Designing an antibody against a ferredoxin subunit

The target is the ferredoxin subunit of a non-heme iron oxygenase from Bdellovibrionota, or possibly one domain of it. The binder is an antibody Fv with a heavy chain (HC) and a light chain (LC). All structures and binding effects described here are computed, and none has been measured.

Target sequence: MEYKVARVDQVEPGSCLAVNAGDFELVLFCHADGSYSALEDCCSHADVQLSLGTFENGEIECVAHGARFDARTGKALCMPAVKAVASYQVKIVDQDIFIVLPN

Starting design: VH: EVKLLESGGGLVQPGGSQKLSCAASGFPFGYFHMSWVRQAPGKGLEWIGEIRSYGSDTNYTPSLKDKFIISRDNAKNTLYLQMSKVRSEDTALYYCARRLYGSPKYWGQGTTLTVSS VL: DIVMTQAAFSNPVTLGTSASISCRSSKSVSPGNIYSLLYWYLQKPGQSPQLLIYQYSNRASGVPDRFSSSGSGTDFTLRISRVEAEDVGVYYCAQKYLTLLTFGGGTKLEIK

Here is the predicted structure of the unmutated complex.
Amino acid sequence: MEYKVARVDQVEPGSCLAVNAGDFELVLFCHADGSYSALEDCCSHADVQLSLGTFENGEIECVAHGARFDARTGKALCMPAVKAVASYQVKIVDQDIFIVLPN
Amino acid sequence: EVKLLESGGGLVQPGGSQKLSCAASGFPFGYFHMSWVRQAPGKGLEWIGEIRSYGSDTNYTPSLKDKFIISRDNAKNTLYLQMSKVRSEDTALYYCARRLYGSPKYWGQGTTLTVSS
Amino acid sequence: DIVMTQAAFSNPVTLGTSASISCRSSKSVSPGNIYSLLYWYLQKPGQSPQLLIYQYSNRASGVPDRFSSSGSGTDFTLRISRVEAEDVGVYYCAQKYLTLLTFGGGTKLEIK
């Protein structure tokens, strides 16, 4: 299923935005090159929103314990977090940003 | 529609062990964090703990940490609660819940565990 | 450990008037605090609990706007305007602090 979560003018390059798609709590990233990615908005190491952390150089750092994740893949990048965060496909149609979710 | 069905309750003797199950359907189970909450007869709600969608990270109410083990099988869409050394105060209705916004949102109808000698 | 304190019974109310249910936390809760969040639940007679308010003041889907939450620090109130017969039940506050969720003891709403 595809959900419209934002317009392109709602998130600037180098920033991220917390979005909801049905019951999915997600964070949408707009990378410096203008491309987009989306992750589950919940740190796998601590139970806080990733969208509240620091997004730099394609990485999101959780505010709680400094766990870092690849903002495109959700892969954990430092110890002790070894569990990835779920990632989701992003589609752009005109000025609308959609996230592809499992049925 | 989200459906959660608890089972495995019944009568257990003090000191025994019991494993409760929760069958989930109507949503992609492996993408959602799950919780157990219990309610003793005539009493309030008590959060037992939760397990993340990936099935390895659990959190528990501190007083229950070494007594209960929460696990899940994402291939079977099933959440589990393993209880050991049960006592009379563990008599309760046990709810399975799916988490949303950081707390239980969708609840099953519960399964009753009765601990008596 | 966090303790959430509620009176066991509300002040009785007449149908169609407003009711207030109080909750006190031993751990401060505030709207900007990402580590500590407040929730309200209703358990109607014979039913499973239902989420009313999440993360301080957000109404869960399907919850009427006559339910609202207010307060800060350690003292919180759920307000129910225009109380209906179907609002009867036990109301629980809960606090999420980091990964720990703690329920209050519950307050039974009474109708005159």

Numbering is sequential along each chain. The target site consists mostly of loops, with acidic residues (D23, E25, E40, D47) among nonpolar ones (F24, V63, A64, P102). Each variant is built on the baseline, the best design so far, and compared with it.

The first variant combines HC S56L, HC L100P and LC T99S. HC L100 rests against target D23 and E25, while HC S56 grazes target K83 and LC T99 grazes target D47. The set is predicted to be deleterious. It gives no reliable model of the complex. Proline restricts the backbone and may distort CDR-H3, though the other substitutions could contribute.

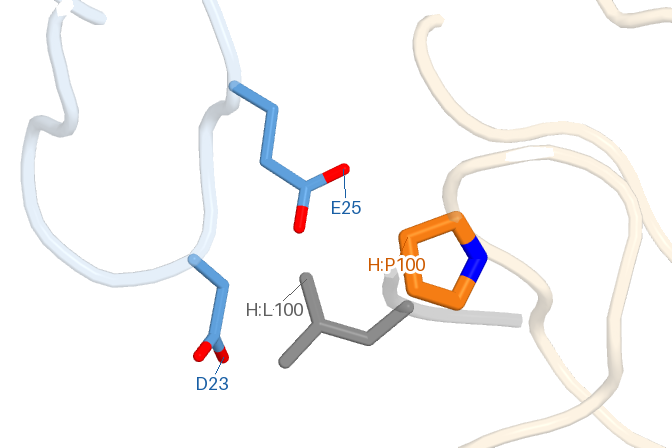
HC L100P near target D23 and E25, with the old side chain gray, the new one orange and target residues blue. The close-ups each come from a single predicted structure, whose polar contacts are dashed; a bond that most other predictions lack is treated as absent in the text.

Next come HC F32S and LC L98V. The phenylalanine lies against target D23 and F24, and the leucine just reaches target D47. This pair is predicted to be deleterious, and the binding geometry becomes uncertain. Both side chains shrink, so lost packing is a plausible cause.

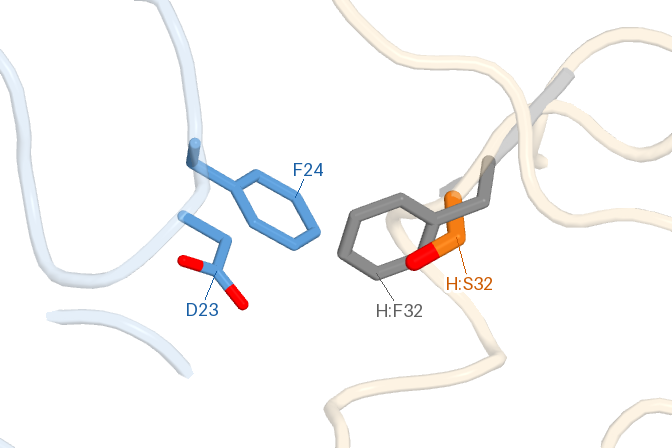
HC F32S beside target D23 and F24.

LC Y35V and LC T99A replace a tyrosine that contacts target A64 and a threonine that skims target D47. Together they are predicted to be beneficial, and both enter the baseline. LC V35 lightly touches target V48 and A64, and LC A99 brushes target A46 and D47. Smaller side chains may let the LC settle more comfortably, but these faint contacts do not establish why.

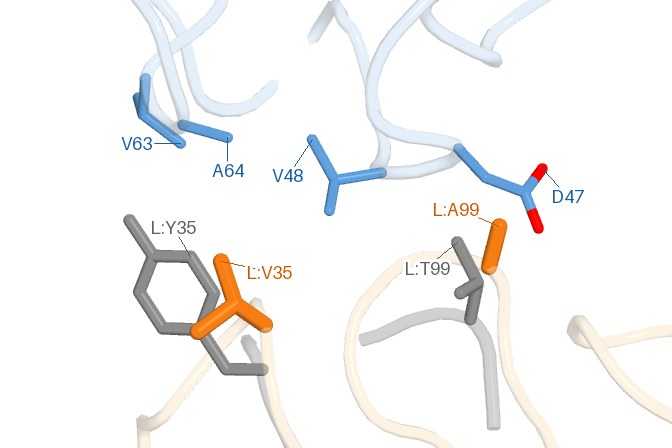
LC Y35V and T99A with target D47, V48, V63 and A64.

HC S56E accompanies HC R98N. The serine is at the edge of target K83, while the arginine lies along target D23 and forms a salt bridge with it. The variant is predicted to be strongly deleterious. No dependable pose emerges. Asparagine is short and uncharged and cannot make that bridge, and the glutamate adds negative charge facing an acidic site.

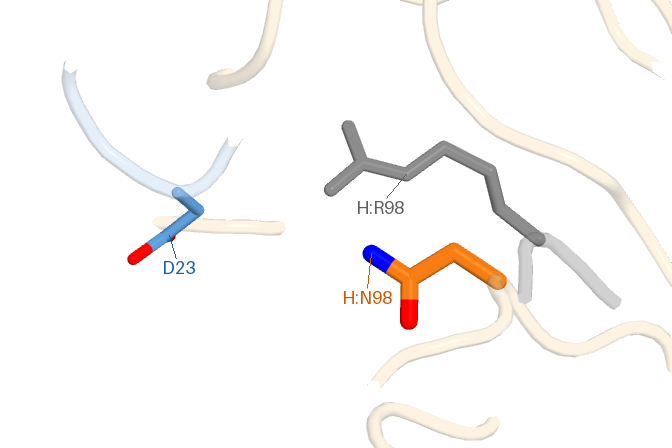
HC R98N next to target D23.

In CDR-H1, HC P28I and HC H33L remove a proline nestled against target F24 and P102 and a histidine hydrogen-bonded to target E40. The effect is predicted to be strongly deleterious, with the antibody's placement unresolved. Leucine's side chain cannot hydrogen-bond, and losing proline may loosen the loop.

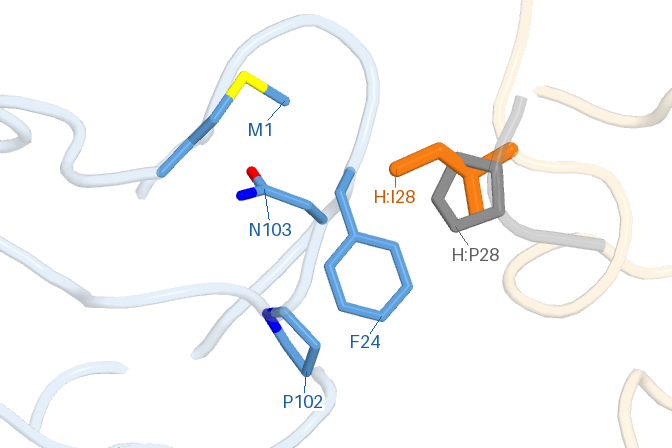
HC P28I with target F24, P102 and N103.

Another variant introduces HC P28R, Y31R and Y101E. HC P28 and Y31 cover target F24 and P102, with Y31 also reaching target Y88, and the backbone of HC Y101 hydrogen-bonds to target E25. These substitutions are predicted to be strongly deleterious and yield no trustworthy complex. Arginines probably suit the nonpolar patch poorly, and the glutamate may repel target E25.

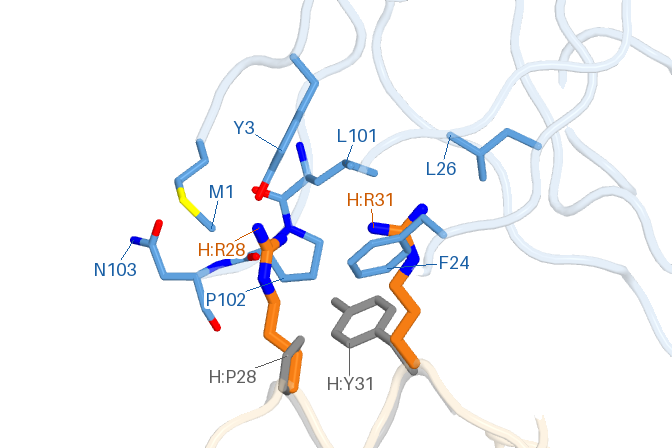
HC Y31R and P28R, laid onto the earlier design's pose, near target F24 and P102.

HC F32I is paired with LC L98V. HC F32 still contacts target D23 and F24, while LC L98 now skirts target A46, D47, V48, A64 and H65. The pair is predicted to be strongly deleterious, again without a settled pose. Keeping HC position 32 hydrophobic is not enough here, but both variants at that position include LC L98V, so the effects cannot be separated.

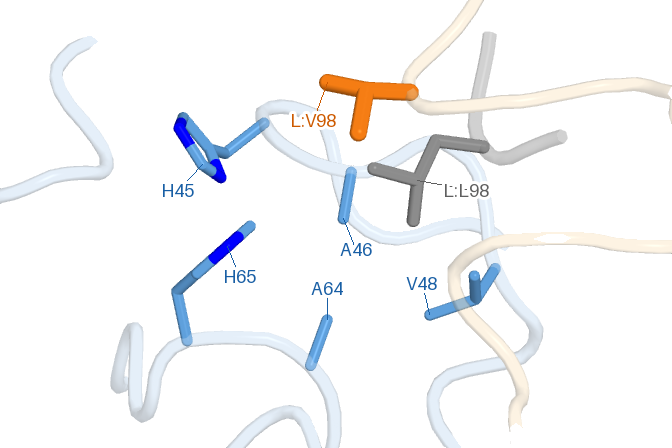
LC L98V near target A46, V48, A64 and H65.

HC Y54L, LC I34P and LC V35N are tried together. HC Y54 leans on target A86, LC I34 meets target L52 and V63, and LC V35 grazes target V48 and A64. The combination is predicted to be strongly deleterious. Its binding mode is unclear. A polar asparagine facing nonpolar residues is one possible cause.

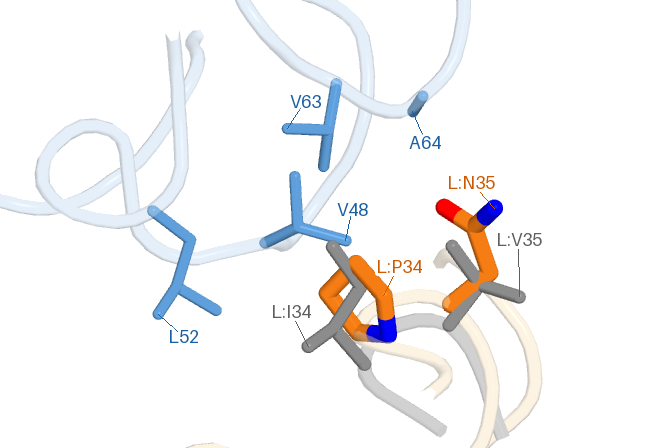
LC I34P and V35N with target V48, L52, V63 and A64.

LC N33D changes a residue with no lasting target contact, and LC L98F changes the leucine loosely touching target A46, H65 and their neighbors. This variant is predicted to be beneficial and becomes the baseline. LC F98 sits firmly against target A46 and H65, and LC K96 gains a hydrogen bond to the backbone of target D47. The ring probably fills space that leucine left open. LC D33 makes no stable contact, though an indirect role is possible.

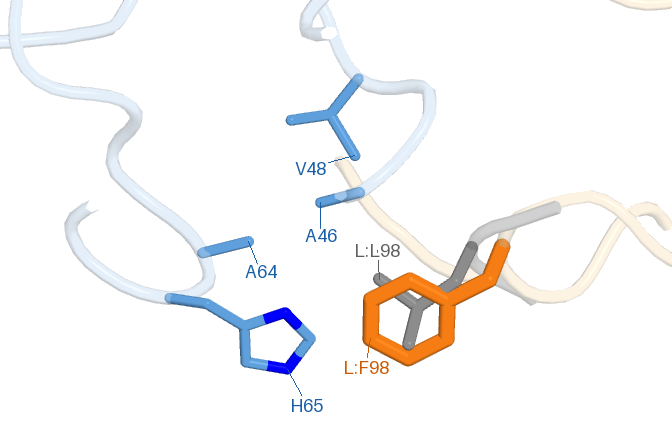
LC L98F with target A46, V48, A64 and H65.

HC L100K and HC Y101F alter the leucine against target D23 and E25 and the tyrosine that rests on and backbone-bonds to target E25. They are predicted to be neutral, so neither is retained. HC K100 forms a salt bridge with target D23, HC D57 gains one with target K83, and HC F101 keeps the backbone bond. Reduced packing against target E25 may offset the new charge pairs.

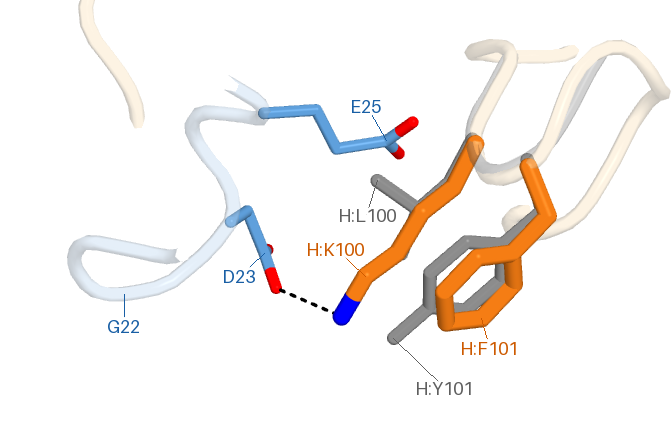
HC L100K and Y101F near target D23 and E25.

The next variant carries HC E50P, LC F98L and LC A99L. HC E50 is near the like-charged target D47, LC F98 contacts target A46 and H65, and LC A99 now sits against target D47. It is predicted to be strongly deleterious, and no credible pose results. Any relief of repulsion may be outweighed by the lost ring, crowding from LC L99 or backbone strain from proline.

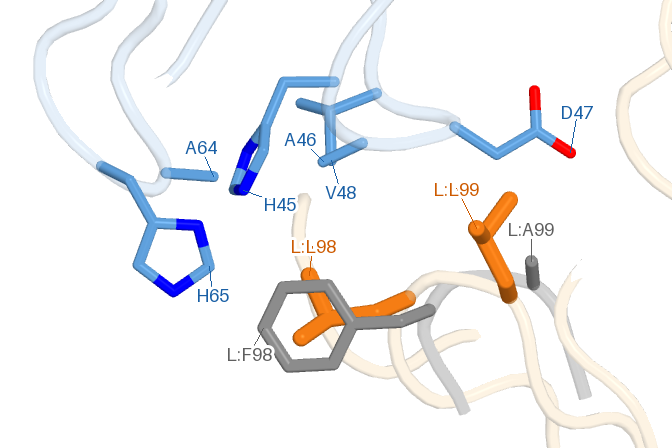
LC F98L and A99L with target A46, D47 and H65.

HC P28V, Y101N and P104M replace the proline against target F24, P102 and N103, the tyrosine at target E25, and a proline with no persistent contact. The result is predicted to be strongly deleterious, leaving the complex poorly defined. Removing two prolines and an aromatic ring may cost both loop rigidity and packing.

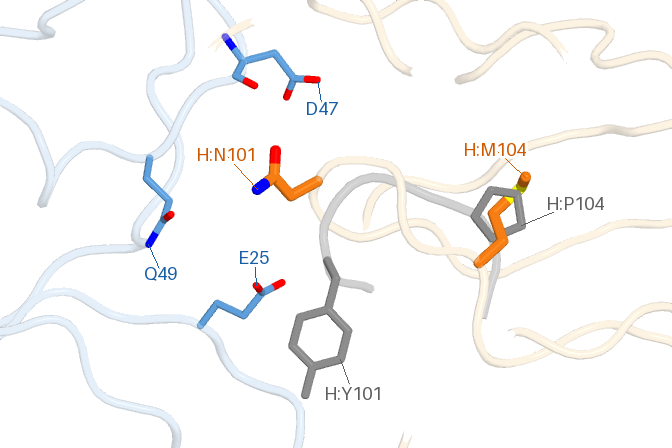
HC Y101N and P104M, laid onto the earlier design's pose, near target E25, D47 and Q49.

HC Y101F is now combined with LC I34P, changing the tyrosine at target E25 and the isoleucine against target L52 and V63. The pair is predicted to be beneficial and joins the baseline. HC F101 preserves both packing and the backbone bond, suggesting the hydroxyl is dispensable. LC P34 keeps the target V63 contact and may stiffen CDR-L1. Salt bridges also appear from HC R52 to target E40 and from HC D57 to target K83.

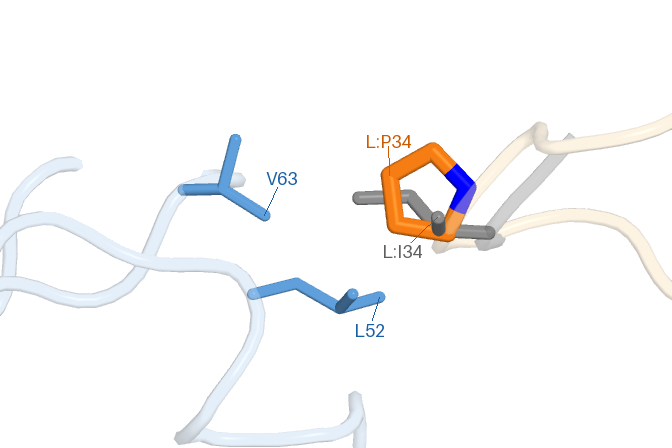
LC I34P beside target L52 and V63.

HC Y106D and LC P34A replace a tyrosine that touches and hydrogen-bonds to target D23 and the proline against target V63. This is predicted to be neutral, and the baseline stands. HC D106 has no stable contact, and LC A34 only brushes target V48, L52 and V63. Packing also fades between HC L100 and target E25 and between LC V35 and target V48. The contacts do not explain why these losses are tolerated.

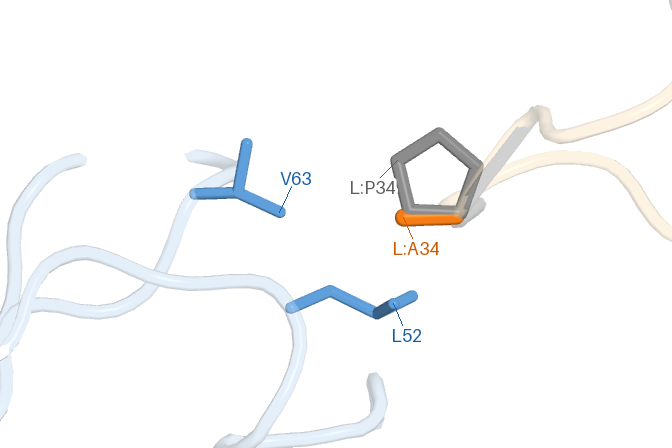
LC P34A near target L52 and V63.

HC Y54L, HC S56G and LC V29A change residues that have no consistent target contact in this baseline. The set is predicted to be beneficial and is kept. HC L54 rests on target A86, and HC S53 gains a hydrogen bond to target E40, while HC G56 and LC A29 stay out of steady contact. Glycine may help CDR-H2 adjust. Since HC Y54L and LC I34P each appear in a variant predicted to be beneficial, LC V35N is the likeliest cause of their earlier shared setback.

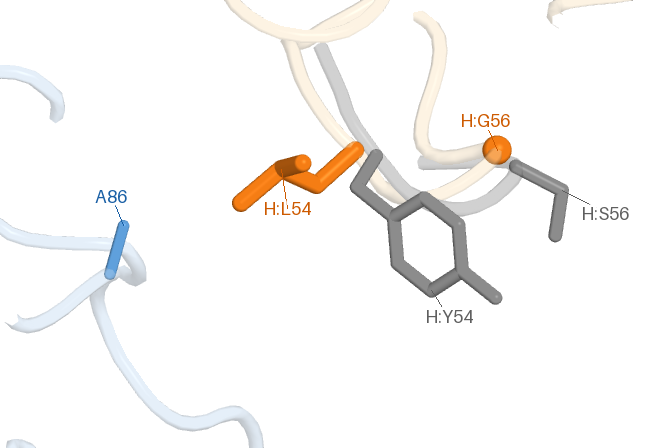
HC Y54L beside target A86.

The best design carries HC Y54L, S56G and Y101F with LC V29A, N33D, I34P, Y35V, L98F and T99A. It is predicted to be a large improvement on the start, with a confidently modelled interface.

Final design: VH: EVKLLESGGGLVQPGGSQKLSCAASGFPFGYFHMSWVRQAPGKGLEWIGEIRSLGGDTNYTPSLKDKFIISRDNAKNTLYLQMSKVRSEDTALYYCARRLFGSPKYWGQGTTLTVSS VL: DIVMTQAAFSNPVTLGTSASISCRSSKSASPGDPVSLLYWYLQKPGQSPQLLIYQYSNRASGVPDRFSSSGSGTDFTLRISRVEAEDVGVYYCAQKYFALLTFGGGTKLEIK

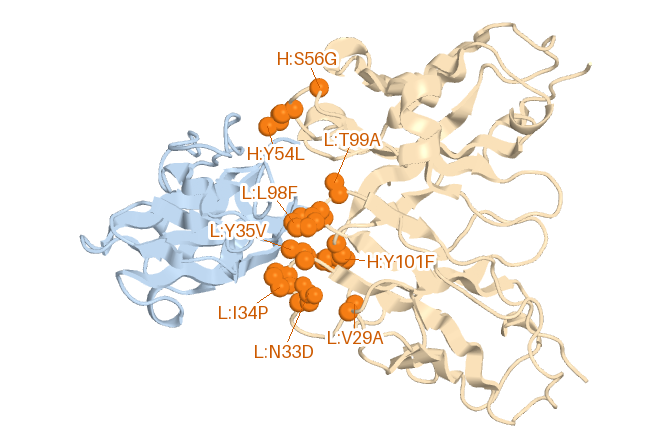
The whole final complex, with the target pale blue, the binder pale orange and side chains that differ from the start as orange spheres.

Every substitution was tested in company, so individual roles remain inferences. The predictions favor positive partners for the target's acids: HC R98 at target D23, and HC R52, HC R99 and LC K96 at target D47. HC D57 complements target K83, and HC S53 supplies a hydrogen bond to target E40. They also favor rings, with HC P28, Y31 and F32 around target F24, HC F101 at target E25, and LC F98 at target A46 and H65. Compact nonpolar residues suit LC 34, 35 and 99, facing target V63, V48 and D47 respectively, and leucine suits HC 54 at target A86. They argue against replacing HC P28, removing the HC R98 salt bridge, giving up the rings, or placing polar and charged side chains against the nonpolar patches.